# Swaps in a minibinder against an AbiEii/AbiGii toxin family protein

The target is a nucleotidyl transferase of the AbiEii/AbiGii toxin family, from Bacillota.

Target sequence: MPSHVTTITSFAAEKYPNIFSQKETAVLTIDVERTFWEKLTILHKIANFPEGKTLPARYARHLYDVYNLGNSWVKESAFDRKELLEKDVAFKQKFYYAKGAHYETATLSSIELLPREDVLSALQEDYQAMRNMIYGNIPEFEEILEFLEKLQEEIHGLE

Starting binder sequence: MTPEEELAVMLFRLDNFVDDVELAKAYGDEPIDEEKIEKELEKILKELFDAFEKFLEEEEKNQ

Modelled complex:
Amino acid sequence: MPSHVTTITSFAAEKYPNIFSQKETAVLTIDVERTFWEKLTILHKIANFPEGKTLPARYARHLYDVYNLGNSWVKESAFDRKELLEKDVAFKQKFYYAKGAHYETATLSSIELLPREDVLSALQEDYQAMRNMIYGNIPEFEEILEFLEKLQEEIHGLE
Amino acid sequence: MTPEEELAVMLFRLDNFVDDVELAKAYGDEPIDEEKIEKELEKILKELFDAFEKFLEEEEKNQ
């Protein structure tokens, strides 16, 4: 079994040398701090989703994930790496450009984490359906929103 | 990180990627470069596969 793993790794390194030869092994490896900032950028896009268009279903999980990550050690670790927000925004502008996403305001001082009133009902229904599938302690949707408001203010203070 | 934690992070990465693409389509501003998306998905799936293999190896040791 160990030789199998070594052989696969060696083949990948030969085939994709730029991925494995760069010091950015950590850049190509998804870490939890980067994932945290990625979810915050998704929340910003939801907050800026155009009026009159239908928000895709099943997005409440991102709010739940940010609640859990933000109430763990991950928040402070991500705050020590605040440059990851700008890097994530730059990546998404290159690969997922959308004028309506308002990437220009996805900065530490201006990021928006709270959904607008016009999409709250859909997100709450989505969250209630999701809660039926989760085991353990499950926050009320209002608790998540209160947390996101505090988190948003905290991030605005990081500059 | 443990192999289980690495797997969870990679599942979050895939989840975020899929929804970012879906949001870009939902805005309807510009066509998506499908070739770029496919290449990025391939990278994510490779990392997810590697994380899953490590997780399975750890589970075998704990049995």

All structures and binding changes here come from a model's predictions of each variant's interface, not from measurements.

## 1. V9T+Y27F

In the binder's first helix, Val9 rests on target Ile30 and Val32. Binder Tyr27 lies against target Phe49, Pro50, Ala98, Gly100 and Ala101 and hydrogen-bonds to the Lys45 backbone. The double mutant is favored by the calculation and replaces the starting design as the reference.

Thr9 keeps valine's partners, while Phe27 trades the Lys45 hydrogen bond for packing. That largely nonpolar pocket may prefer a ring without a hydroxyl, but the pose moves and neither swap is tested alone.

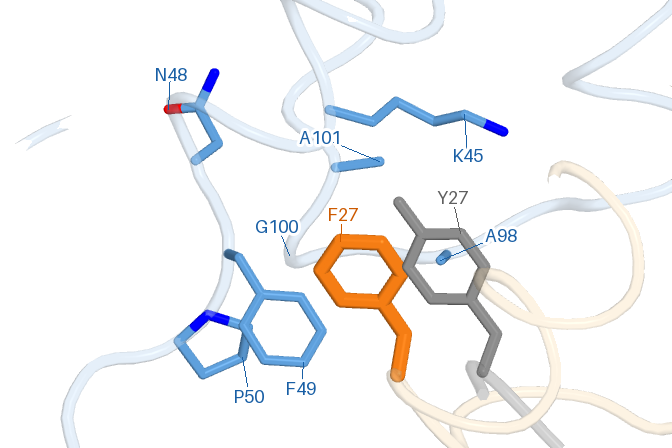
Y27F among target Lys45, Phe49, Pro50 and Ala98, with the old side chain gray, the new one orange and target residues blue. Only one of the repeated predictions is pictured each time, with dashes for its possible hydrogen bonds; the text goes by what most predictions agree on, which may be fewer bonds.

## 2. P3H

Pro3, at the start of the binder's first helix, has no lasting contact with the target. Computed binding is about the same, so the reference stays. The binder settles differently, but histidine finds no steady partner either, which probably explains the indifference.

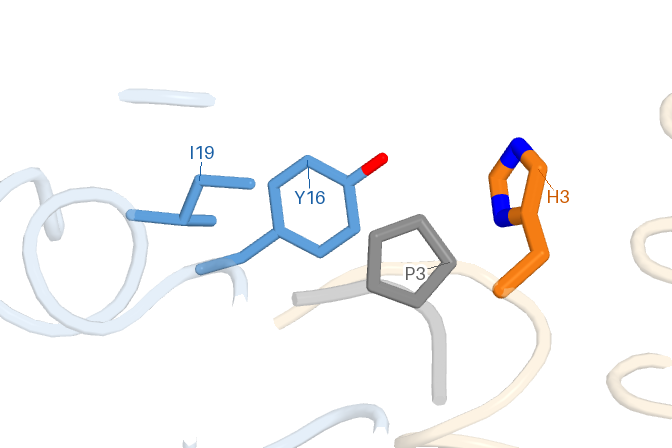
P3H near target Tyr16 and Ile19.

## 3. N16K

Midway along the first helix, binder Asn16 hydrogen-bonds to target Glu38 and Lys39 and touches Ile42. This mutant is predicted to bind far more weakly and is dropped. The model cannot place it reliably. Lysine is longer and positively charged, so it plausibly crowds the site and repels target Lys39.

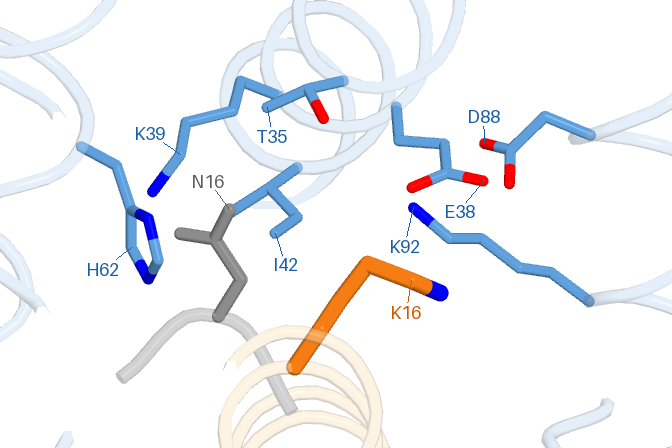
N16K with target Glu38, Lys39 and Ile42.

## 4. E53K

Glu53, on the binder's second helix, sits away from the target. Computed binding goes up, and Lys53 joins the reference. The lysine makes no persistent target contact either, although the pose changes. The charge reversal might act through overall electrostatics or the binder's own fold; the contacts do not explain it.

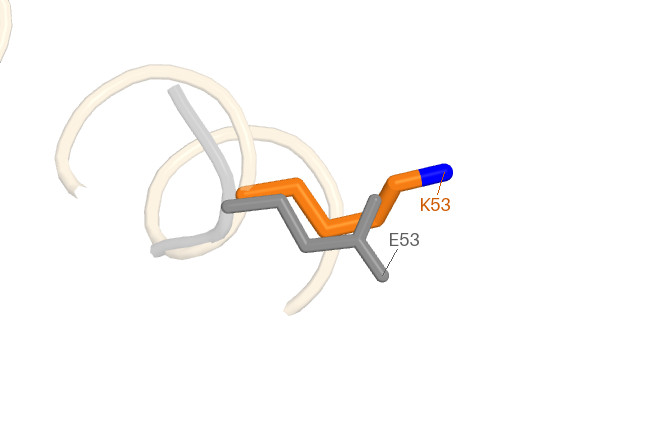
E53K, with the old binder laid onto the new pose and no target residue close enough to draw.

## 5. M1H

The binder's N-terminal Met1 leans on target Ile30 and Val32. The predicted effect is negative, and methionine stays. His1 leaves both partners and only grazes target Leu28. A flexible, nonpolar chain seems to suit this hydrophobic patch better than a polar ring.

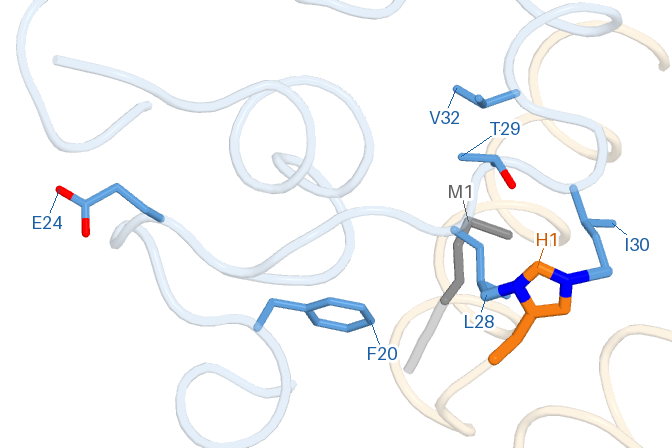
M1H beside target Leu28, Ile30 and Val32.

## 6. L23Y

Late in the first helix, binder Leu23 fits among target Lys45, Phe49 and Tyr59. The calculation barely distinguishes this mutant from the reference, which is retained.

In a shifted pose, Tyr23 keeps target Lys45 and Phe49 but exchanges Tyr59 for Ala98 and Ala101. Binder Asp19 gains a salt bridge to target Lys45 and loses its backbone hydrogen bond to Tyr59. Gains and losses appear to cancel.

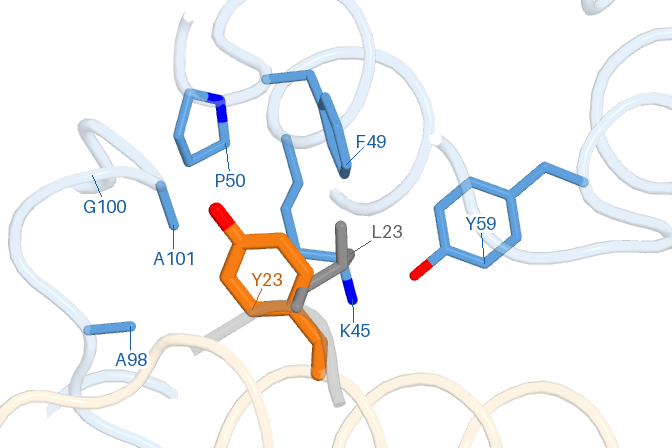
L23Y among target Lys45, Phe49, Tyr59 and Ala98.

## 7. L23R

The same binder leucine, packed against target Lys45, Phe49 and Tyr59, now becomes arginine. Computed binding goes down sharply, and Leu23 stays. No dependable pose emerges. Since tyrosine is tolerated, the likelier problem is charge rather than bulk: arginine would bring a positive group into a partly buried site beside target Lys45.

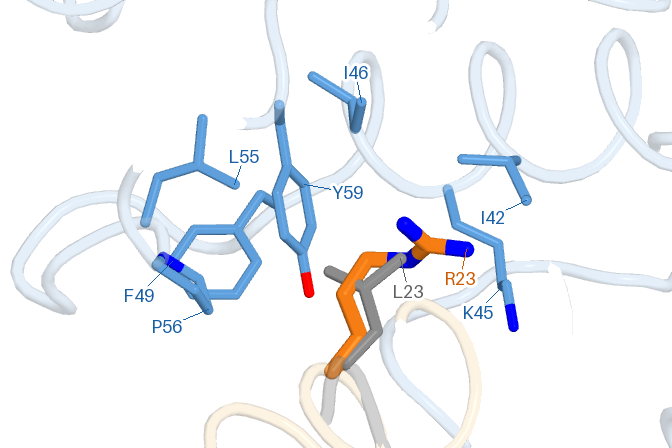
L23R laid onto the earlier pose, with target Lys45, Phe49 and Tyr59.

## 8. E40Y

Glu40, on the binder's second helix, touches target Phe91. The predicted effect is neutral, and the swap is not kept. Tyr40 reaches target Phe95 as well, while binder Lys46 and Phe49 pick up target Ile19 and Phe20, respectively. These additions may be too peripheral to matter.

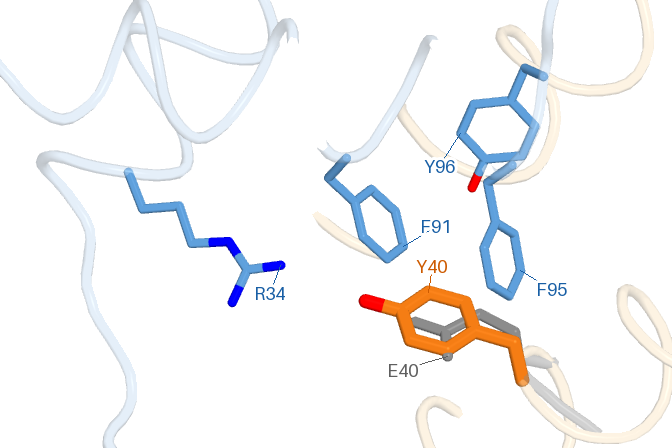
E40Y near target Phe91 and Phe95, with the old binder laid onto the new pose.

## 9. D29W

Asp29, in the loop between the binder's helices, touches target Ala98 and Lys99 and hydrogen-bonds to the backbone of Lys99 and Gly100. The swap is strongly disfavored by the calculation and is discarded. The binder's placement becomes uncertain. A small carboxylate can accept hydrogen bonds from backbone amides, a role that bulky tryptophan presumably cannot fill.

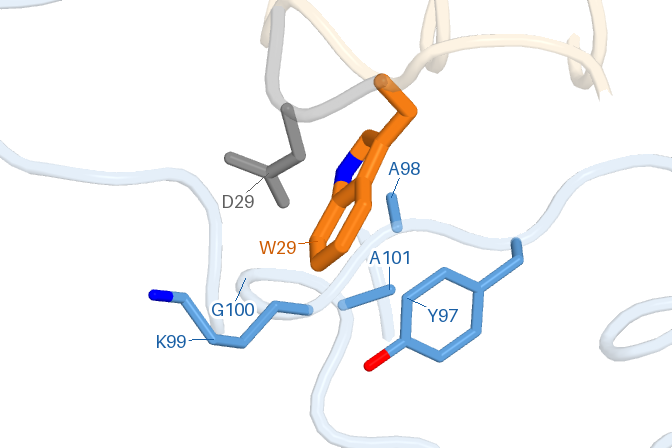
D29W laid onto the earlier pose, beside target Ala98, Lys99 and Gly100.

## 10. E4L+D29W

Binder Asp29, which holds the target backbone at Lys99 and Gly100, again becomes tryptophan, now with a swap at first-helix Glu4, which has no steady target partner. This mutant is predicted to bind more weakly than the reference, so neither swap is kept.

Leu4 stays out of steady contact. In an altered pose, Trp29 lies on target Lys45, Tyr96, Gly100 and Ala101 without aspartate's hydrogen bonds, and binder Phe17, Asp20 and Val21 lose target Tyr96. Fitting the indole seems to disturb neighboring packing. The contacts do not show why adding Leu4 softens the loss.

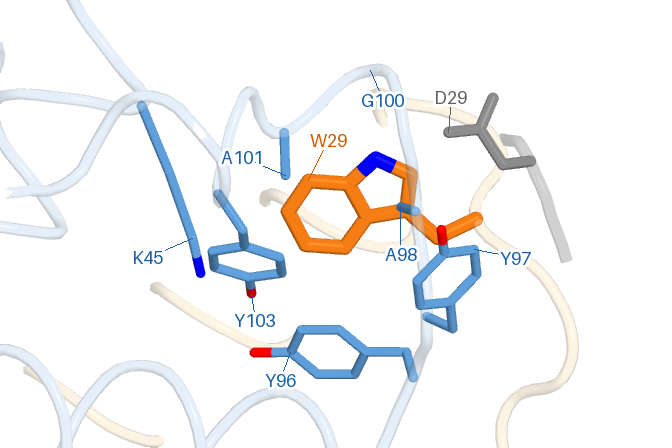
D29W with target Lys45, Tyr96 and Gly100, the old binder laid onto the new pose.

## 11. A26I

Near the end of the first helix, binder Ala26 meets target Phe49 and Pro56. The mutant is predicted to bind more tightly and becomes the reference.

Ile26 keeps both partners, and its backbone hydrogen-bonds to target Lys53, taking over from binder Phe27. The larger hydrophobic side chain probably covers the target's rings more fully, outweighing some lost contact with target Tyr59.

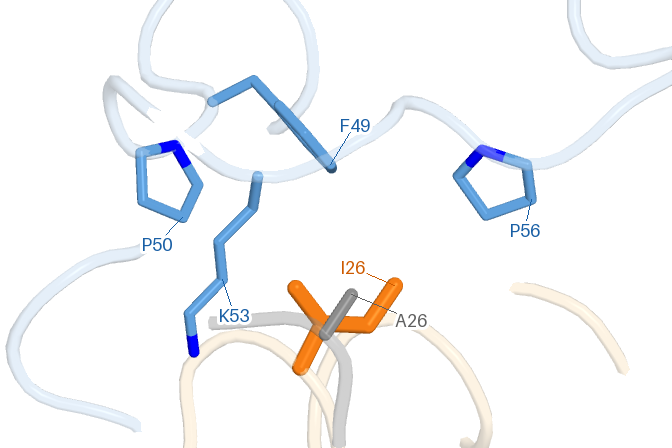
A26I against target Phe49, Lys53 and Pro56.

## 12. F12Y

Phe12, in the binder's first helix, nestles among target Thr35, Lys39, Asp65 and Leu69. Computed binding holds level, and the reference is unchanged. Tyr12 has the same neighbors and adds no hydrogen bond, suggesting that the ring does the work.

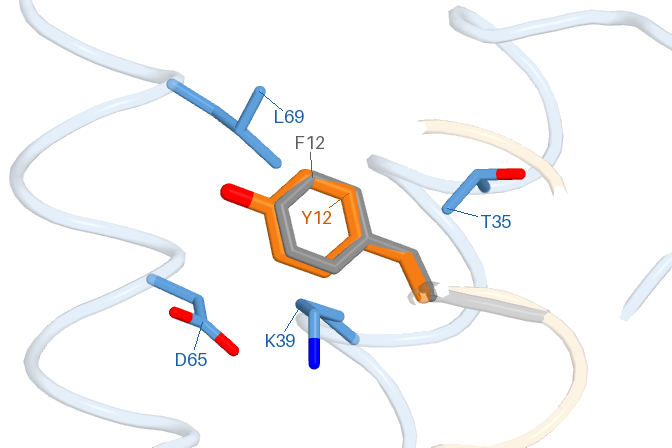
F12Y among target Thr35, Lys39, Asp65 and Leu69, with the old binder laid onto the new pose.

## 13. N16D+E22D

Binder Asn16 hydrogen-bonds to target Glu38 and Lys39. Farther along the helix, binder Glu22 touches target Pro56 and hydrogen-bonds to Tyr59. The predicted effect is strongly negative, and both swaps are dropped.

Asp16 forms a salt bridge with target Lys39 but sits close to negatively charged Glu38, while the shorter Asp22 hardly reaches target Tyr59. Repulsion, lost reach or both could be responsible.

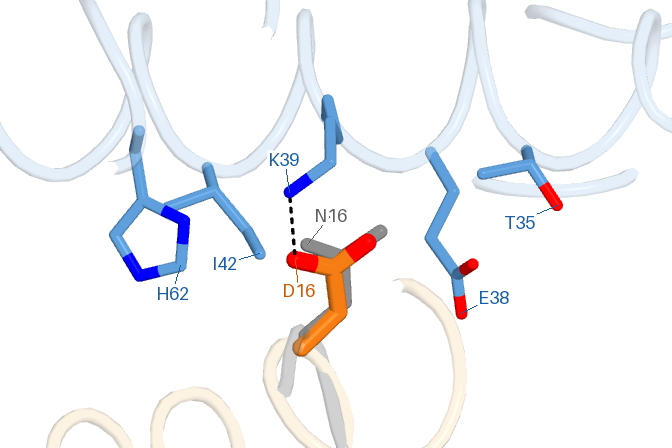
N16D beside target Glu38 and Lys39, with the old binder laid onto the new pose.

## 14. R13F

Arg13, on the binder's first helix, only brushes target Thr35 and Glu38. The calculation disfavors the swap, so arginine remains. Phe13 presses against target Glu38, which loses its hydrogen bond to binder Asn16. A nonpolar ring beside this carboxylate likely disrupts the polar network.

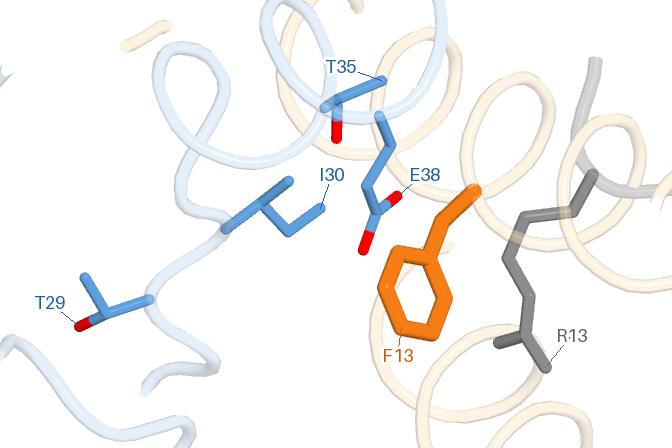
R13F near target Thr35 and Glu38.

## 15. E6Y

Early in the first helix, binder Glu6 lies against target Ile30. Computed binding goes down, and the reference keeps glutamate. Tyr6 touches the same isoleucine and gains no other partner, so the contacts leave the decline unexplained.

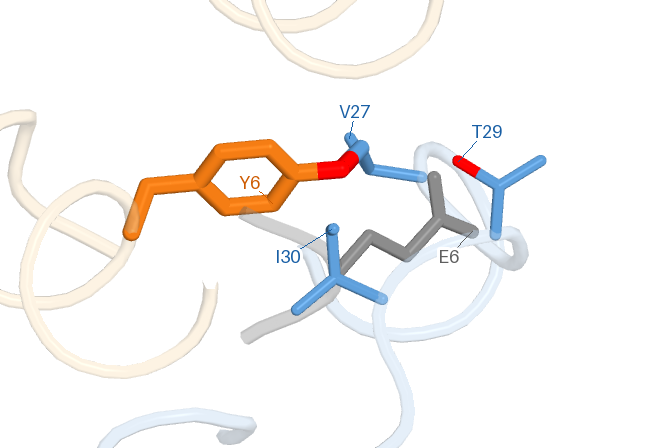
E6Y near target Thr29 and Ile30, with the old binder laid onto the new pose.

## 16. A24L

Ala24, in the binder's first helix, contacts target Tyr96. Predicted binding is essentially unchanged, and alanine stays. Leu24 also meets that tyrosine, but the binder shifts and its Val21 and Ile37 lose touch with the ring. The extra bulk seems merely to replace existing packing.

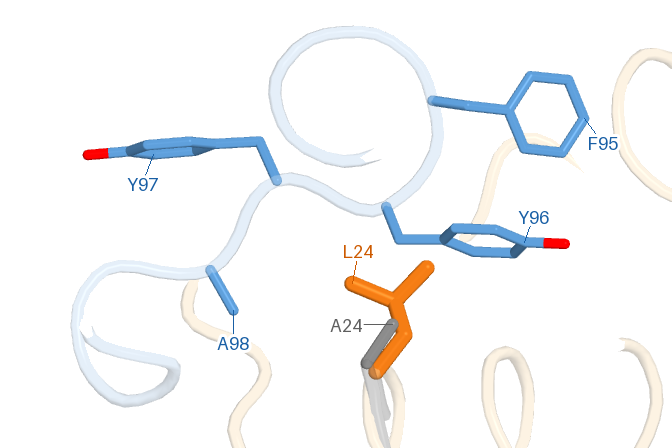
A24L beside target Phe95 and Tyr96.

## 17. D20N+F27R

On the first helix, binder Asp20 forms salt bridges with target Lys45 and Lys92 and touches Ile42 and Tyr96. Binder Phe27 fills the pocket bordered by target Lys45, Phe49 and Ala101. Computed binding drops steeply, and the mutant is set aside.

The model finds no trustworthy arrangement. Asparagine removes the charge that pairs with the lysines, and arginine adds a positive charge near them. Either could do harm, and their effects cannot be separated here.

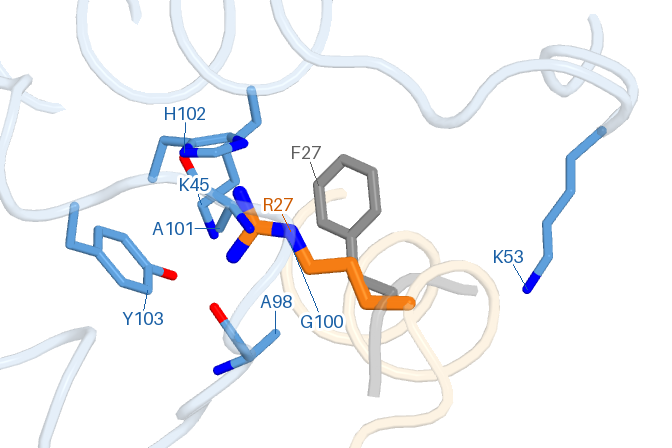
F27R laid onto the earlier pose, with target Lys45, Lys53 and Ala101.

## 18. L23Y+F27H

Binder Leu23 and Phe27, a helical turn apart, share target Lys45 and Phe49, and Phe27 also covers target Pro50, Ala98, Gly100 and Ala101. The pair of swaps is disfavored by the calculation and is not carried forward.

Tyr23 touches target Lys45, Phe49 and Ala98, while His27 reaches only target Phe49 and Lys53. Binder Glu22 and Ile26 lose contacts too. Because L23Y alone is neutral on an earlier reference, suspicion falls on the smaller, more polar histidine, though it is not tested separately.

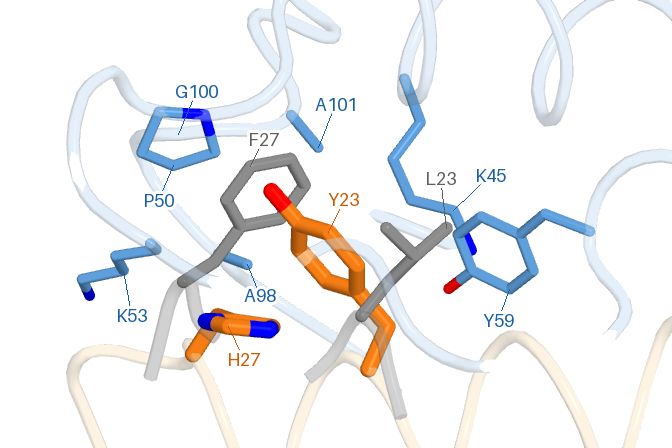
L23Y+F27H among target Lys45, Lys53, Tyr59 and Ala98.

## 19. D19A

Asp19, in the binder's first helix, forms a salt bridge with target Arg61, hydrogen-bonds to His62 and touches Tyr59. The predicted effect is positive, making this mutant the reference.

Ala19 gives up those side-chain interactions, rests on target Ile42 and hydrogen-bonds to Tyr59 through its own backbone. Binder Asn16 gains a hydrogen bond to the backbone of target Thr35. Perhaps stripping water from the aspartate costs more than its contacts repay; alanine also favors a helix.

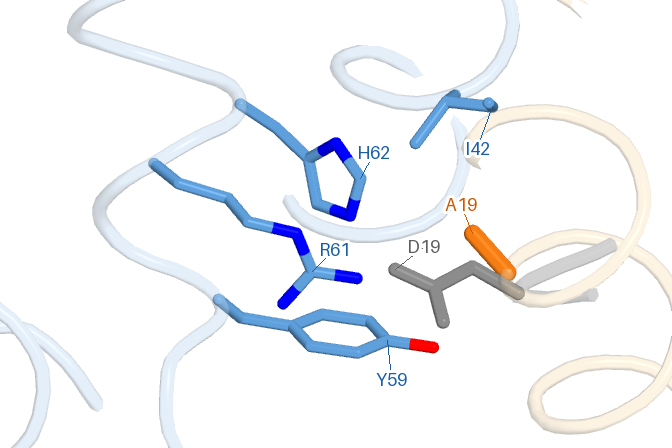
D19A with target Ile42, Tyr59, Arg61 and His62.

## The final design and what the predictions favor

Mutant 19 is the best overall. It carries V9T+D19A+A26I+Y27F+E53K and is predicted to bind far more tightly than the starting design, with a confidently modelled interface.

Final binder sequence: MTPEEELATMLFRLDNFVADVELAKIFGDEPIDEEKIEKELEKILKELFDAFKKFLEEEEKNQ

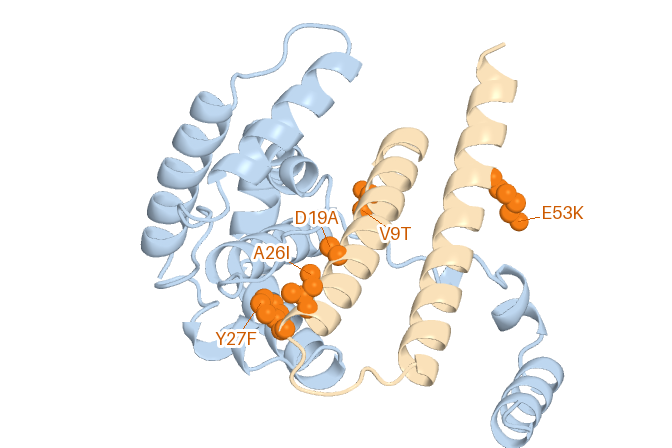
The final complex, with the target pale blue, the binder pale orange and side chains that differ from the start as orange spheres.

The predictions favor a binder whose first helix carries most of the interface, with nonpolar packing at both ends. At one end, binder Met1, Thr9 and Met10 cover the patch around target Ile30, and position 12 accepts phenylalanine or tyrosine. At the other, the surface around target Phe49 suits leucine or tyrosine at binder position 23, isoleucine at 26 and phenylalanine at 27.

Compact polar side chains supply the other modelled anchors: binder Asn16 for target Glu38 and Lys39, binder Asp20 for target Lys45 and Lys92, and binder Asp29 for the target backbone at Lys99. Asp20 is only ever changed alongside another residue, so its importance is less certain. At binder position 19, alanine is favored over a salt-bridging aspartate, and lysine is favored at 53 despite lying outside the interface.

The calculations argue against lysine at binder position 16, arginine at 23, tryptophan at 29, histidine at 1, tyrosine at 6 and phenylalanine at 13. Double mutants also cast doubt on aspartate at 16 or 22 and on arginine or histidine at 27. Extra bulk at 24 or 40 brings no predicted gain.